Student: The target is a DUF1330 domain-containing protein from Pseudomonadota.

Target sequence: MTAYIIVGLTPKDAEKLQQYGARVASTLAKYSGEVLVKGSVEQLHGKFEHKAQVILEFPSREDAYNWYHSEEYQALISTRDLGMDSQFQLIG

Starting nanobody: EVQLVESGGGVVQPGGSLRLSCAASGFIYIFDVMYWYRQAAGIERELIASIWSDGDAYYVDSVKGRFTISRDNSENTMYLQMNSLRAEDTGLYYCAAGNGDDSGSFGDFRLYWGQGTLVTVSS

This is the structural model for those sequences.
């Protein structure tokens, strides 16, 4: 029942991204979300338009969905979008 | 100890050109990403361009086509070629650099800053 949110991202404004990153960790805790892995992408095959990926792990799909749509996380989206171009996908 | 030192700022007339440099010292390997920011008097510092270690560059709309960011990884140095300068380009230009694959998303993020070099565009 473990679910994942797969984030592809390309940093734009490092200061805005830093502001976003400082606040996002606390929004994950209520939903038992954790960073499973993050890092720069090394392209082994195919096309991927972003420079980095983050994989978030949640106990359930419902926890992942509720985290993303939570008031706490949604409040950070404007800063997020100033700091990076990104895509978010829910799997599981 | 990592230090970033900007140089190349000065006074120039509108339409003129300047080339800024940012040299990194106290560091024996390559930053993943380096940035140029500028700060006009009384406003928040703003990103203007960034460049990844592979040479991929990003520019904000206001400088596209006029500014070119580049880097020389063997010299651990980044450059900003500024052409067609305008009065609104006046400000303190900061070099910044990030290391590792931490984009600042979902965790700790380390960003190193220089002290700035002044660019004045005036007639």
């Amino acid at each position: 029942m473990t679910a994942y949110i797969i984030v592809g991202l390309t940093p734009k404004d490092a200061e805005k991204l830093q502001q976003y990153g400082a606040r996002v960790a606390s929004t994950l805790a209520k939903y038992s979300g954790e960073v499973l892995v993050k890092g720069s992408v090394e392209q082994l095959h195919g096309k991927f338009e972003h420079k980095a990926q983050v994989i978030l792990e949640f106990p359930s799909r419902e926890d992942a969905y509720n985290w993303y749509h939570s008031e706490e996380y949604q409040a950070l989206i404007s800063t997020r979008d100033l700091g990076m171009d990104s895509q978010f996908q829910l799997i599981g | 100890e990592v230090q970033l030192v900007e140089s190349g700022g000065g006074v120039v007339q509108p339409g003129g050109s300047l080339r800024l440099s940012c040299a990194a010292s106290g560091f024996i390997y390559i930053f993943d990403v380096m940035y140029w920011y500028r700060q006009a008097a009384g406003i928040e510092r703003e990103l203007i361009a960034s460049i990844w270690s592979d040479g991929d560059a990003y520019y904000v709309d206001s400088v596209k086509g006029r500014f070119t960011i580049s880097r020389d990884n063997s010299e651990n140095t980044m450059y900003l070629q500024m052409n067609s300068l305008r009065a609104e380009d006046t400000g303190l230009y900061y070099c910044a650099a990030g290391n590792g694959d931490d984009s600042g998303s979902f965790g700790d993020f380390r960003l190193y800053w220089g002290q700035g070099t002044l660019v004045t565009v005036s007639s």

Tutor: Every structure and outcome here is a computed prediction, and nothing is measured.

Student: Numbering sequentially along each chain, the first candidate has D101→G and G107→Y in the binder's CDR3. D101 rests against target G39, while G107 only grazes target G21 and K38. What happens?

Tutor: The predicted stability of the complex is about the same. G101 makes no lasting contact, and Y107 reaches the target no better than glycine does. The starting design remains the template, the best design so far, on which each candidate is built.

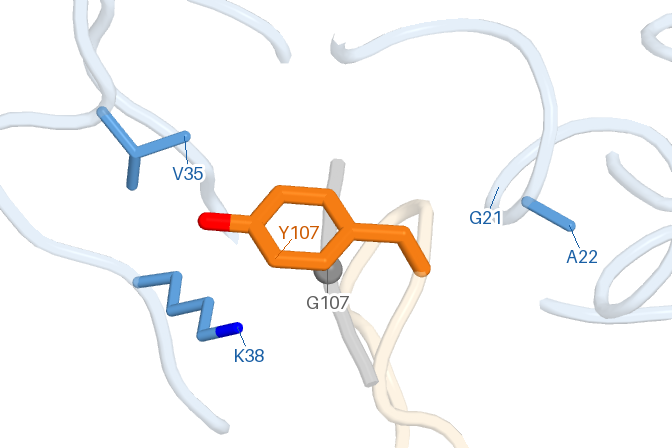
G107→Y near target G21 and K38, with the old side chain gray, the new one orange and target residues blue. Dashes in these pictures mark polar contacts in a single prediction; some don't hold up in repeat predictions, and the text doesn't count them.

Student: What about G100→I, also in CDR3? The glycine has no consistent contact with the target.

Tutor: This swap is predicted to stabilize the complex, and the candidate becomes the template. I100 lies against target K38, G39 and A52, all in strands. Its branched, nonpolar side chain probably covers a surface that glycine leaves bare.

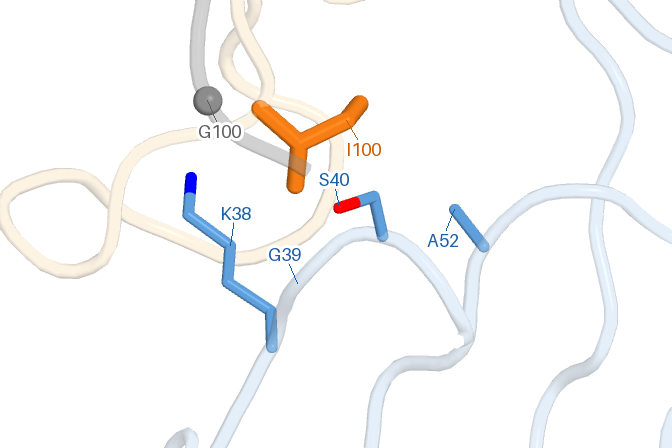
G100→I beside target K38, G39, S40 and A52, with the old binder laid onto the new pose.

Student: Next come I100→S and D102→W. I100 has those strand contacts, and D102 just brushes target K38.

Tutor: Together they are predicted to destabilize the complex, so the template stays. W102 spreads over target L9, K38, G39 and A52, while S100 only skims target S40. The tryptophan may be a poor substitute for isoleucine on that patch, though the two effects cannot be separated.

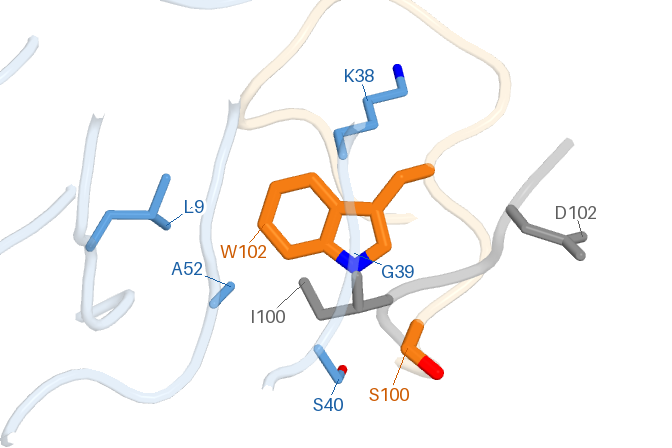
D102→W and I100→S near target L9, K38, G39, S40 and A52, with the old binder laid onto the new pose.

Student: And F106→V? This CDR3 phenylalanine sits among target V7, Y20, V24, V54, L56 and F88.

Tutor: The complex is predicted to be about as stable as before, and the template keeps F106. Valine still meets target V24, V54 and L56, and adds V35. This hydrophobic patch seems to accept a smaller nonpolar group.

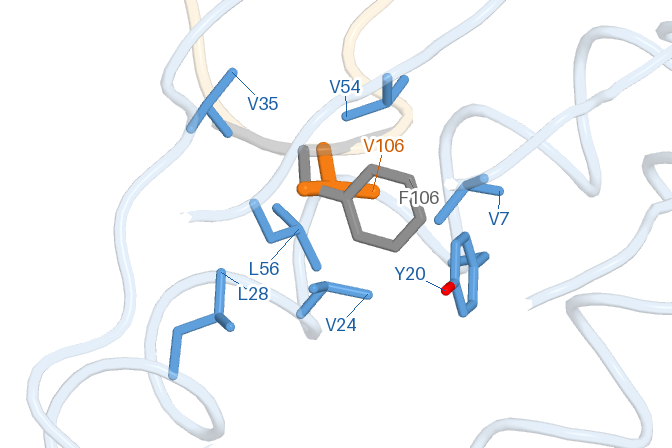
F106→V among target V7, Y20, V24, V35, V54 and L56.

Student: How does I100→R fare, replacing the isoleucine against target K38, G39 and A52?

Tutor: It is predicted to destabilize the complex and is set aside. R100 hydrogen-bonds to target S40 but gives up the isoleucine's packing. That polar contact probably cannot repay the loss, and a positive charge may be unwelcome near the target's lysines.

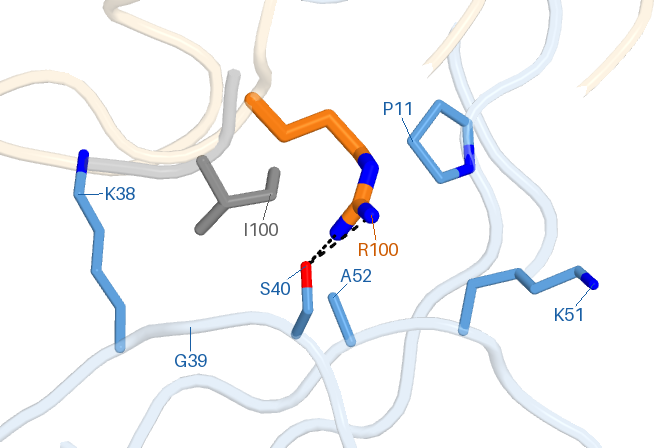
I100→R near target K38, G39, S40, K51 and A52.

Student: What about F106→I, at the ring that contacts target V7, Y20, V24, V54, L56 and F88?

Tutor: Predicted stability holds level, so the template is unchanged. I106 touches target Y20, V54 and L56. As with valine, the result suggests that an aromatic ring is optional here.

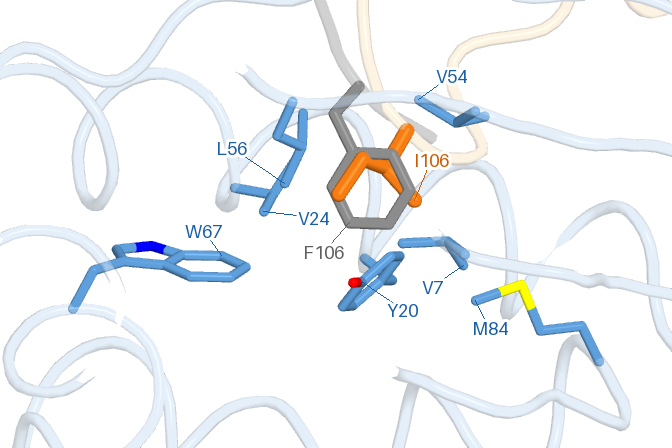
F106→I among target V7, Y20, V24, V54 and L56.

Student: This candidate combines Y35→I in CDR1 with I100→N. Y35 leans on A14 in a target helix, and I100 covers target K38, G39 and A52.

Tutor: The pair is predicted to destabilize the complex, and neither swap is kept. I35 hardly reaches target A14, and N100 makes only glancing contact with target K38, G39 and S40. Packing thins at both sites, so either could be responsible.

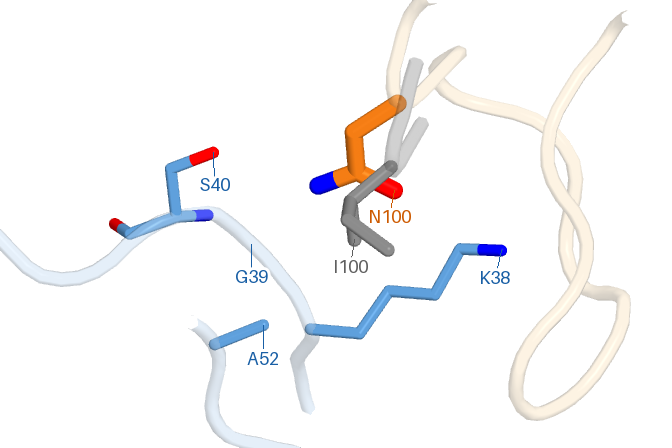
I100→N beside target K38, G39, S40 and A52.

Student: Now D54→G and L111→K. D54 in CDR2 forms a salt bridge with target K51, and L111 in CDR3 lies against target A14 and Q18.

Tutor: These are predicted to destabilize the complex, leaving the template as it is. Neither new residue holds on to the target, and the binder shifts. Its framework Y37 loses hydrogen bonds to target D13 and A14, and its R45 loses a salt bridge to target E15. Removing a charge pair and a nonpolar contact together seems to unsettle the wider interface.

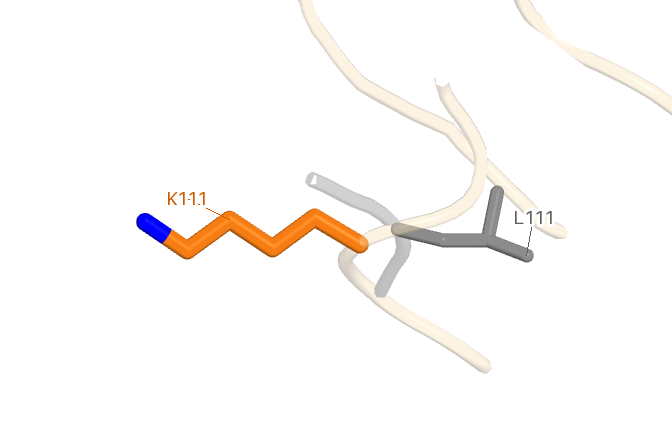
L111→K with the old binder laid onto the new pose and no target residue close enough to draw.

Student: What of S105→Q and F109→W in CDR3? S105 hydrogen-bonds to the backbone of target G21, touches target A25, and bonds through its own backbone to target K38. F109 contacts target L17.

Tutor: They leave predicted stability much the same and are not carried forward. W109 adds contact with target L9 and a backbone hydrogen bond to target Q18. Q105 retains only the K38 bond, and binder F106 loses some packing, so gains and losses may cancel.

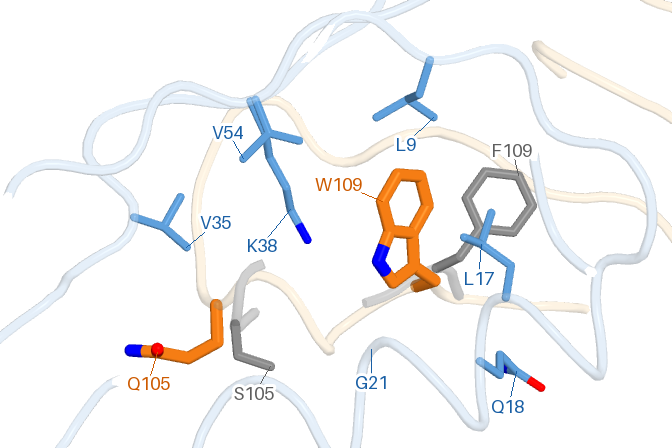
F109→W and S105→Q near target L9, L17, Q18, G21 and K38.

Student: Then there are W52→F and D102→N. W52 in CDR2 rests on target P11 and K51, while D102 scarcely meets target K38.

Tutor: This candidate is predicted to stabilize the complex and takes over as the template. F52 keeps the tryptophan's partners and adds target T10. N102 touches target V37 and hydrogen-bonds to the backbone of target K38, while binder I100 gains a backbone-to-backbone bond with target S40. A neutral amide, which can donate hydrogen bonds as aspartate cannot, may help CDR3 pair with this strand. Still, neither swap can be credited alone.

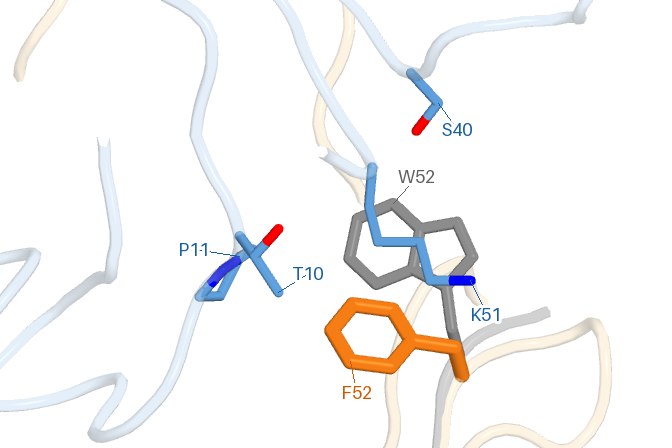
W52→F beside target T10, P11, S40 and K51.

Student: How about Y35→E with D54→Y? Y35 touches target A14, and D54 pairs with target K51.

Tutor: They are predicted to destabilize the complex greatly, so the template stands. The binder cannot be placed reliably, which leaves no new contacts to interpret. Losing the salt bridge and bringing an acid near target D13 are plausible causes, but only guesses.

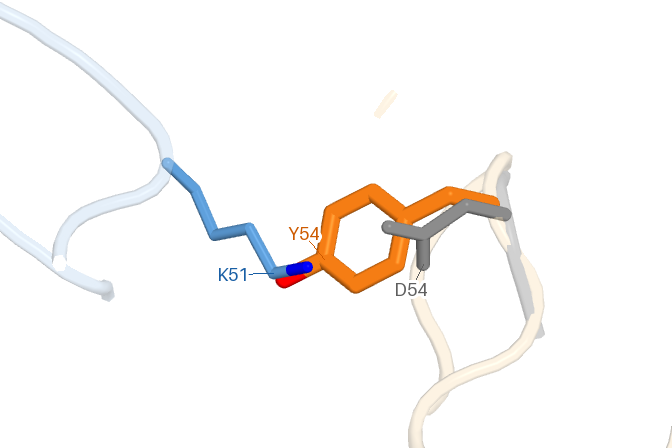
D54→Y near target K51, with the variant laid onto the earlier design's pose.

Student: Next are D101→Q and N102→Y. The backbone of D101 bonds to target K38, and N102 engages target V37 and the K38 backbone.

Tutor: The combination is predicted to destabilize the complex and is dropped. Both new residues merely brush the strand, and backbone bonds from binder I100 to target S40 and from binder S103 to target K38 disappear. The likely cost is a looser pairing between CDR3 and the strand.

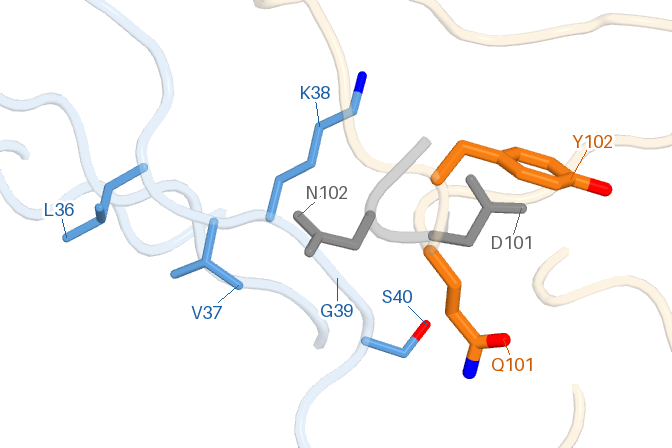
N102→Y and D101→Q along target V37, K38, G39 and S40.

Student: And Y35→L with F52→Q? Y35 sits against target A14, and F52 against target T10, P11 and K51.

Tutor: These swaps are predicted to stabilize the complex, and both enter the template. L35 contacts target D13 and A14. Q52 stays against target T10 and K51 and hydrogen-bonds to the backbone of target P11, while binder S50 gains a bond to the backbone of target K12. Giving those backbone groups polar partners may outweigh some lost CDR3 contacts.

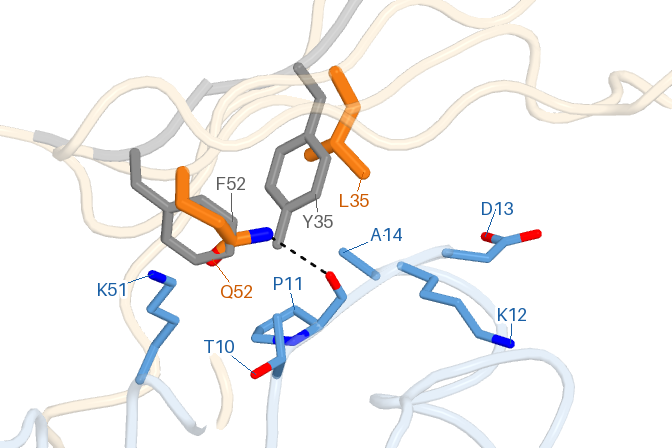
F52→Q and Y35→L near target T10, P11, D13, A14 and K51.

Student: What does L35→Y do alone? It restores tyrosine where leucine touches target D13 and A14.

Tutor: It is predicted to stabilize the complex further, giving a new template. Y35 spans target K12, D13 and A14, and binder I100 and N102 regain contacts with the strand. The broad ring probably covers this stretch more fully than leucine. Since position 35 is now back where it was, the previous candidate's gain points to F52→Q.

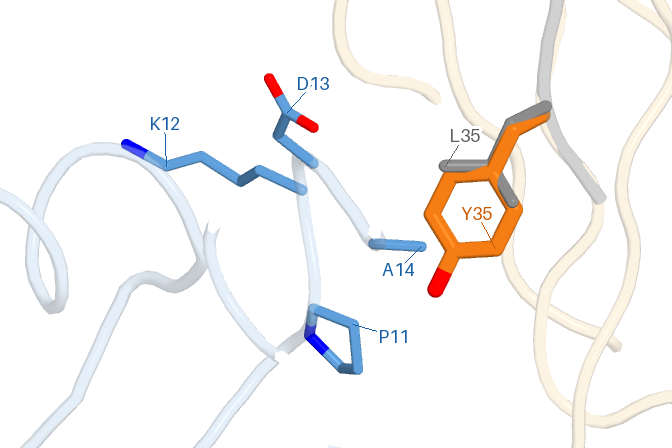
L35→Y beside target P11, K12, D13 and A14.

Student: Now I100→W. In this template, I100 contacts target P11, G39 and A52 and shares a backbone hydrogen bond with target S40.

Tutor: Tryptophan is predicted to destabilize the complex severely, so I100 stays. W100 reaches target L9, L17, G39 and A52, but the S40 bond is gone, and binder Y35 and Y37 lose packing on the target's K12–D13 loop. The ring is probably too bulky to fit without disturbing its neighbours.

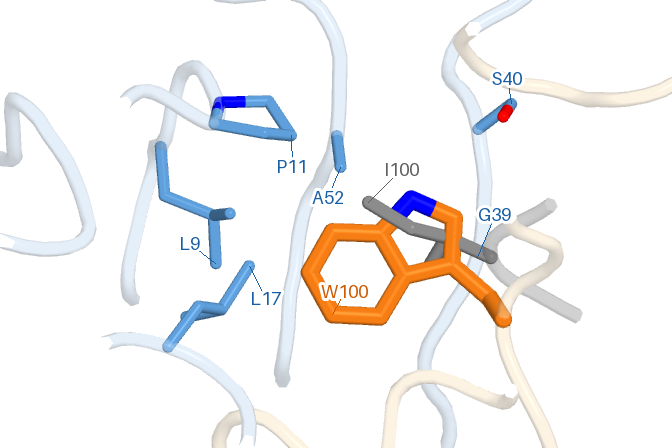
I100→W among target L9, P11, L17, G39, S40 and A52.

Student: What about D56→E in CDR2? The aspartate lies against target K51 and forms a salt bridge with it.

Tutor: No real change in stability is predicted, and the template keeps D56. Glutamate makes the same contacts, suggesting that the flexible lysine accommodates either length of acid.

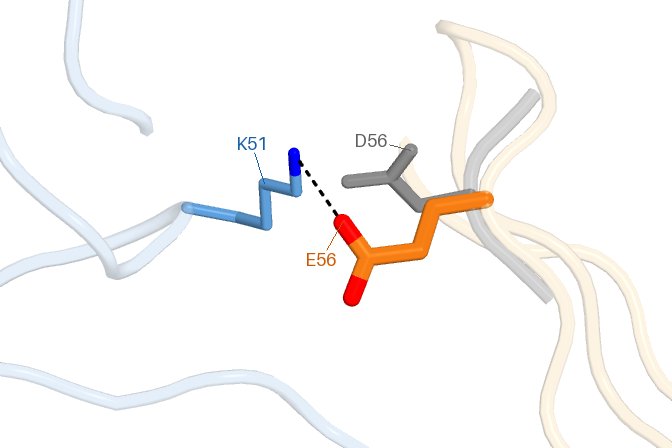
D56→E beside target K51.

Student: And Y58→E, where the CDR2 tyrosine leans on target K12?

Tutor: That swap is predicted to destabilize the complex and is not adopted. Although one might expect it to pair with the lysine, E58 ends up near target D85, another negative charge. Binder Y35 and S50 also lose their contacts with target K12. Repulsion and lost packing probably both contribute.

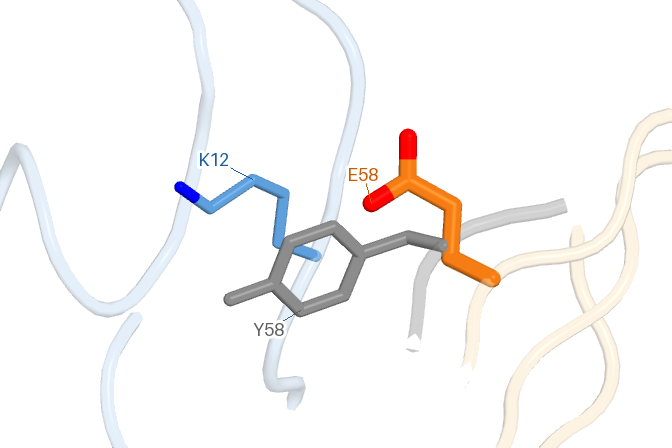
Y58→E beside target K12.

Student: How do D101→R and D108→G fare? D101 has a backbone hydrogen bond to target K38, which D108 only grazes.

Tutor: Together they are predicted to destabilize the complex, so both aspartates remain. G108 gains a backbone bond to target K38, but R101 finds no stable partner, and binder I100 and N102 lose hydrogen bonds to the strand. Extra positive charge near K38 or a floppier loop could explain it.

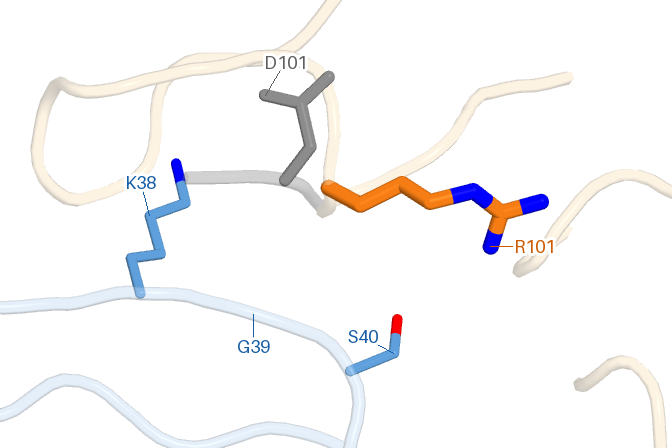
D101→R near target K38, G39 and S40.

Student: What about Y35→A with D54→Y? Y35 covers target K12, D13 and A14, and D54 has its salt bridge to target K51.

Tutor: This pair is predicted to destabilize the complex by a wide margin, and the template is retained. Neither replacement keeps contact with the target, and binder Q52 and N102 lose some of theirs. Giving up both the ring's packing and the charge pair is the likely cause, though their shares are unknown.

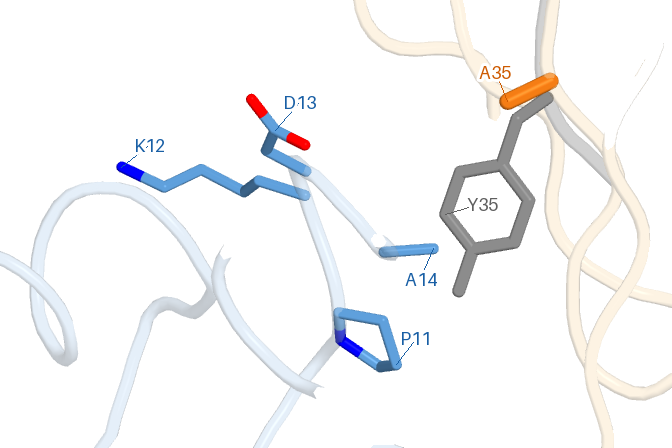
Y35→A near target P11, K12, D13 and A14.

Student: Which design comes out best overall?

Tutor: The current template, which differs from the start by W52→Q, G100→I and D102→N. Together these are predicted to stabilize the complex greatly, and the interface is modelled with confidence.

Final sequence: EVQLVESGGGVVQPGGSLRLSCAASGFIYIFDVMYWYRQAAGIERELIASIQSDGDAYYVDSVKGRFTISRDNSENTMYLQMNSLRAEDTGLYYCAAGNIDNSGSFGDFRLYWGQGTLVTVSS

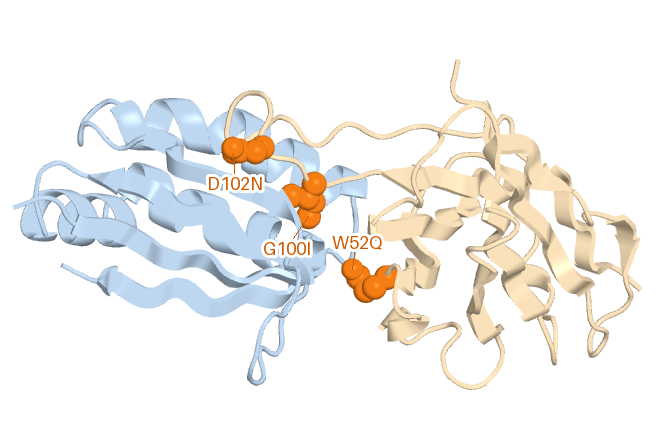
The whole final complex, with the target pale blue, the binder pale orange and the side chains that differ from the start as orange spheres.

Student: So what does this target want from a binder?

Tutor: The predictions favor a CDR3 that hydrogen-bonds along the target strand from V37 to S40. Binder position 100 does best with a medium-sized nonpolar side chain, as isoleucine beats glycine, arginine and tryptophan. Asparagine at 102 suits the strand pairing, although it is never tested alone. Binder 106 meets the hydrophobic patch around target V24, V54 and L56, where phenylalanine, valine and isoleucine fare alike.

Along target T10 to A14, they favor binder tyrosines at 35 and 58 for packing, and glutamine at 52 to bond with the backbone. Acids at binder 54 and 56 pair with target K51, and either aspartate or glutamate serves at 56. The target helix from A14 to Q18 is met by binder F109 and L111 and by framework Y37, R45 and W113, though no candidate tests those framework residues.

The predictions argue against arginine or a very bulky ring at binder 100, and against an acid at 58. With less certainty, because the swaps come in pairs, they also disfavor small polar residues at 100, losing the acid at 54 or the leucine at 111, and changes at 101 and 102 that loosen the strand pairing.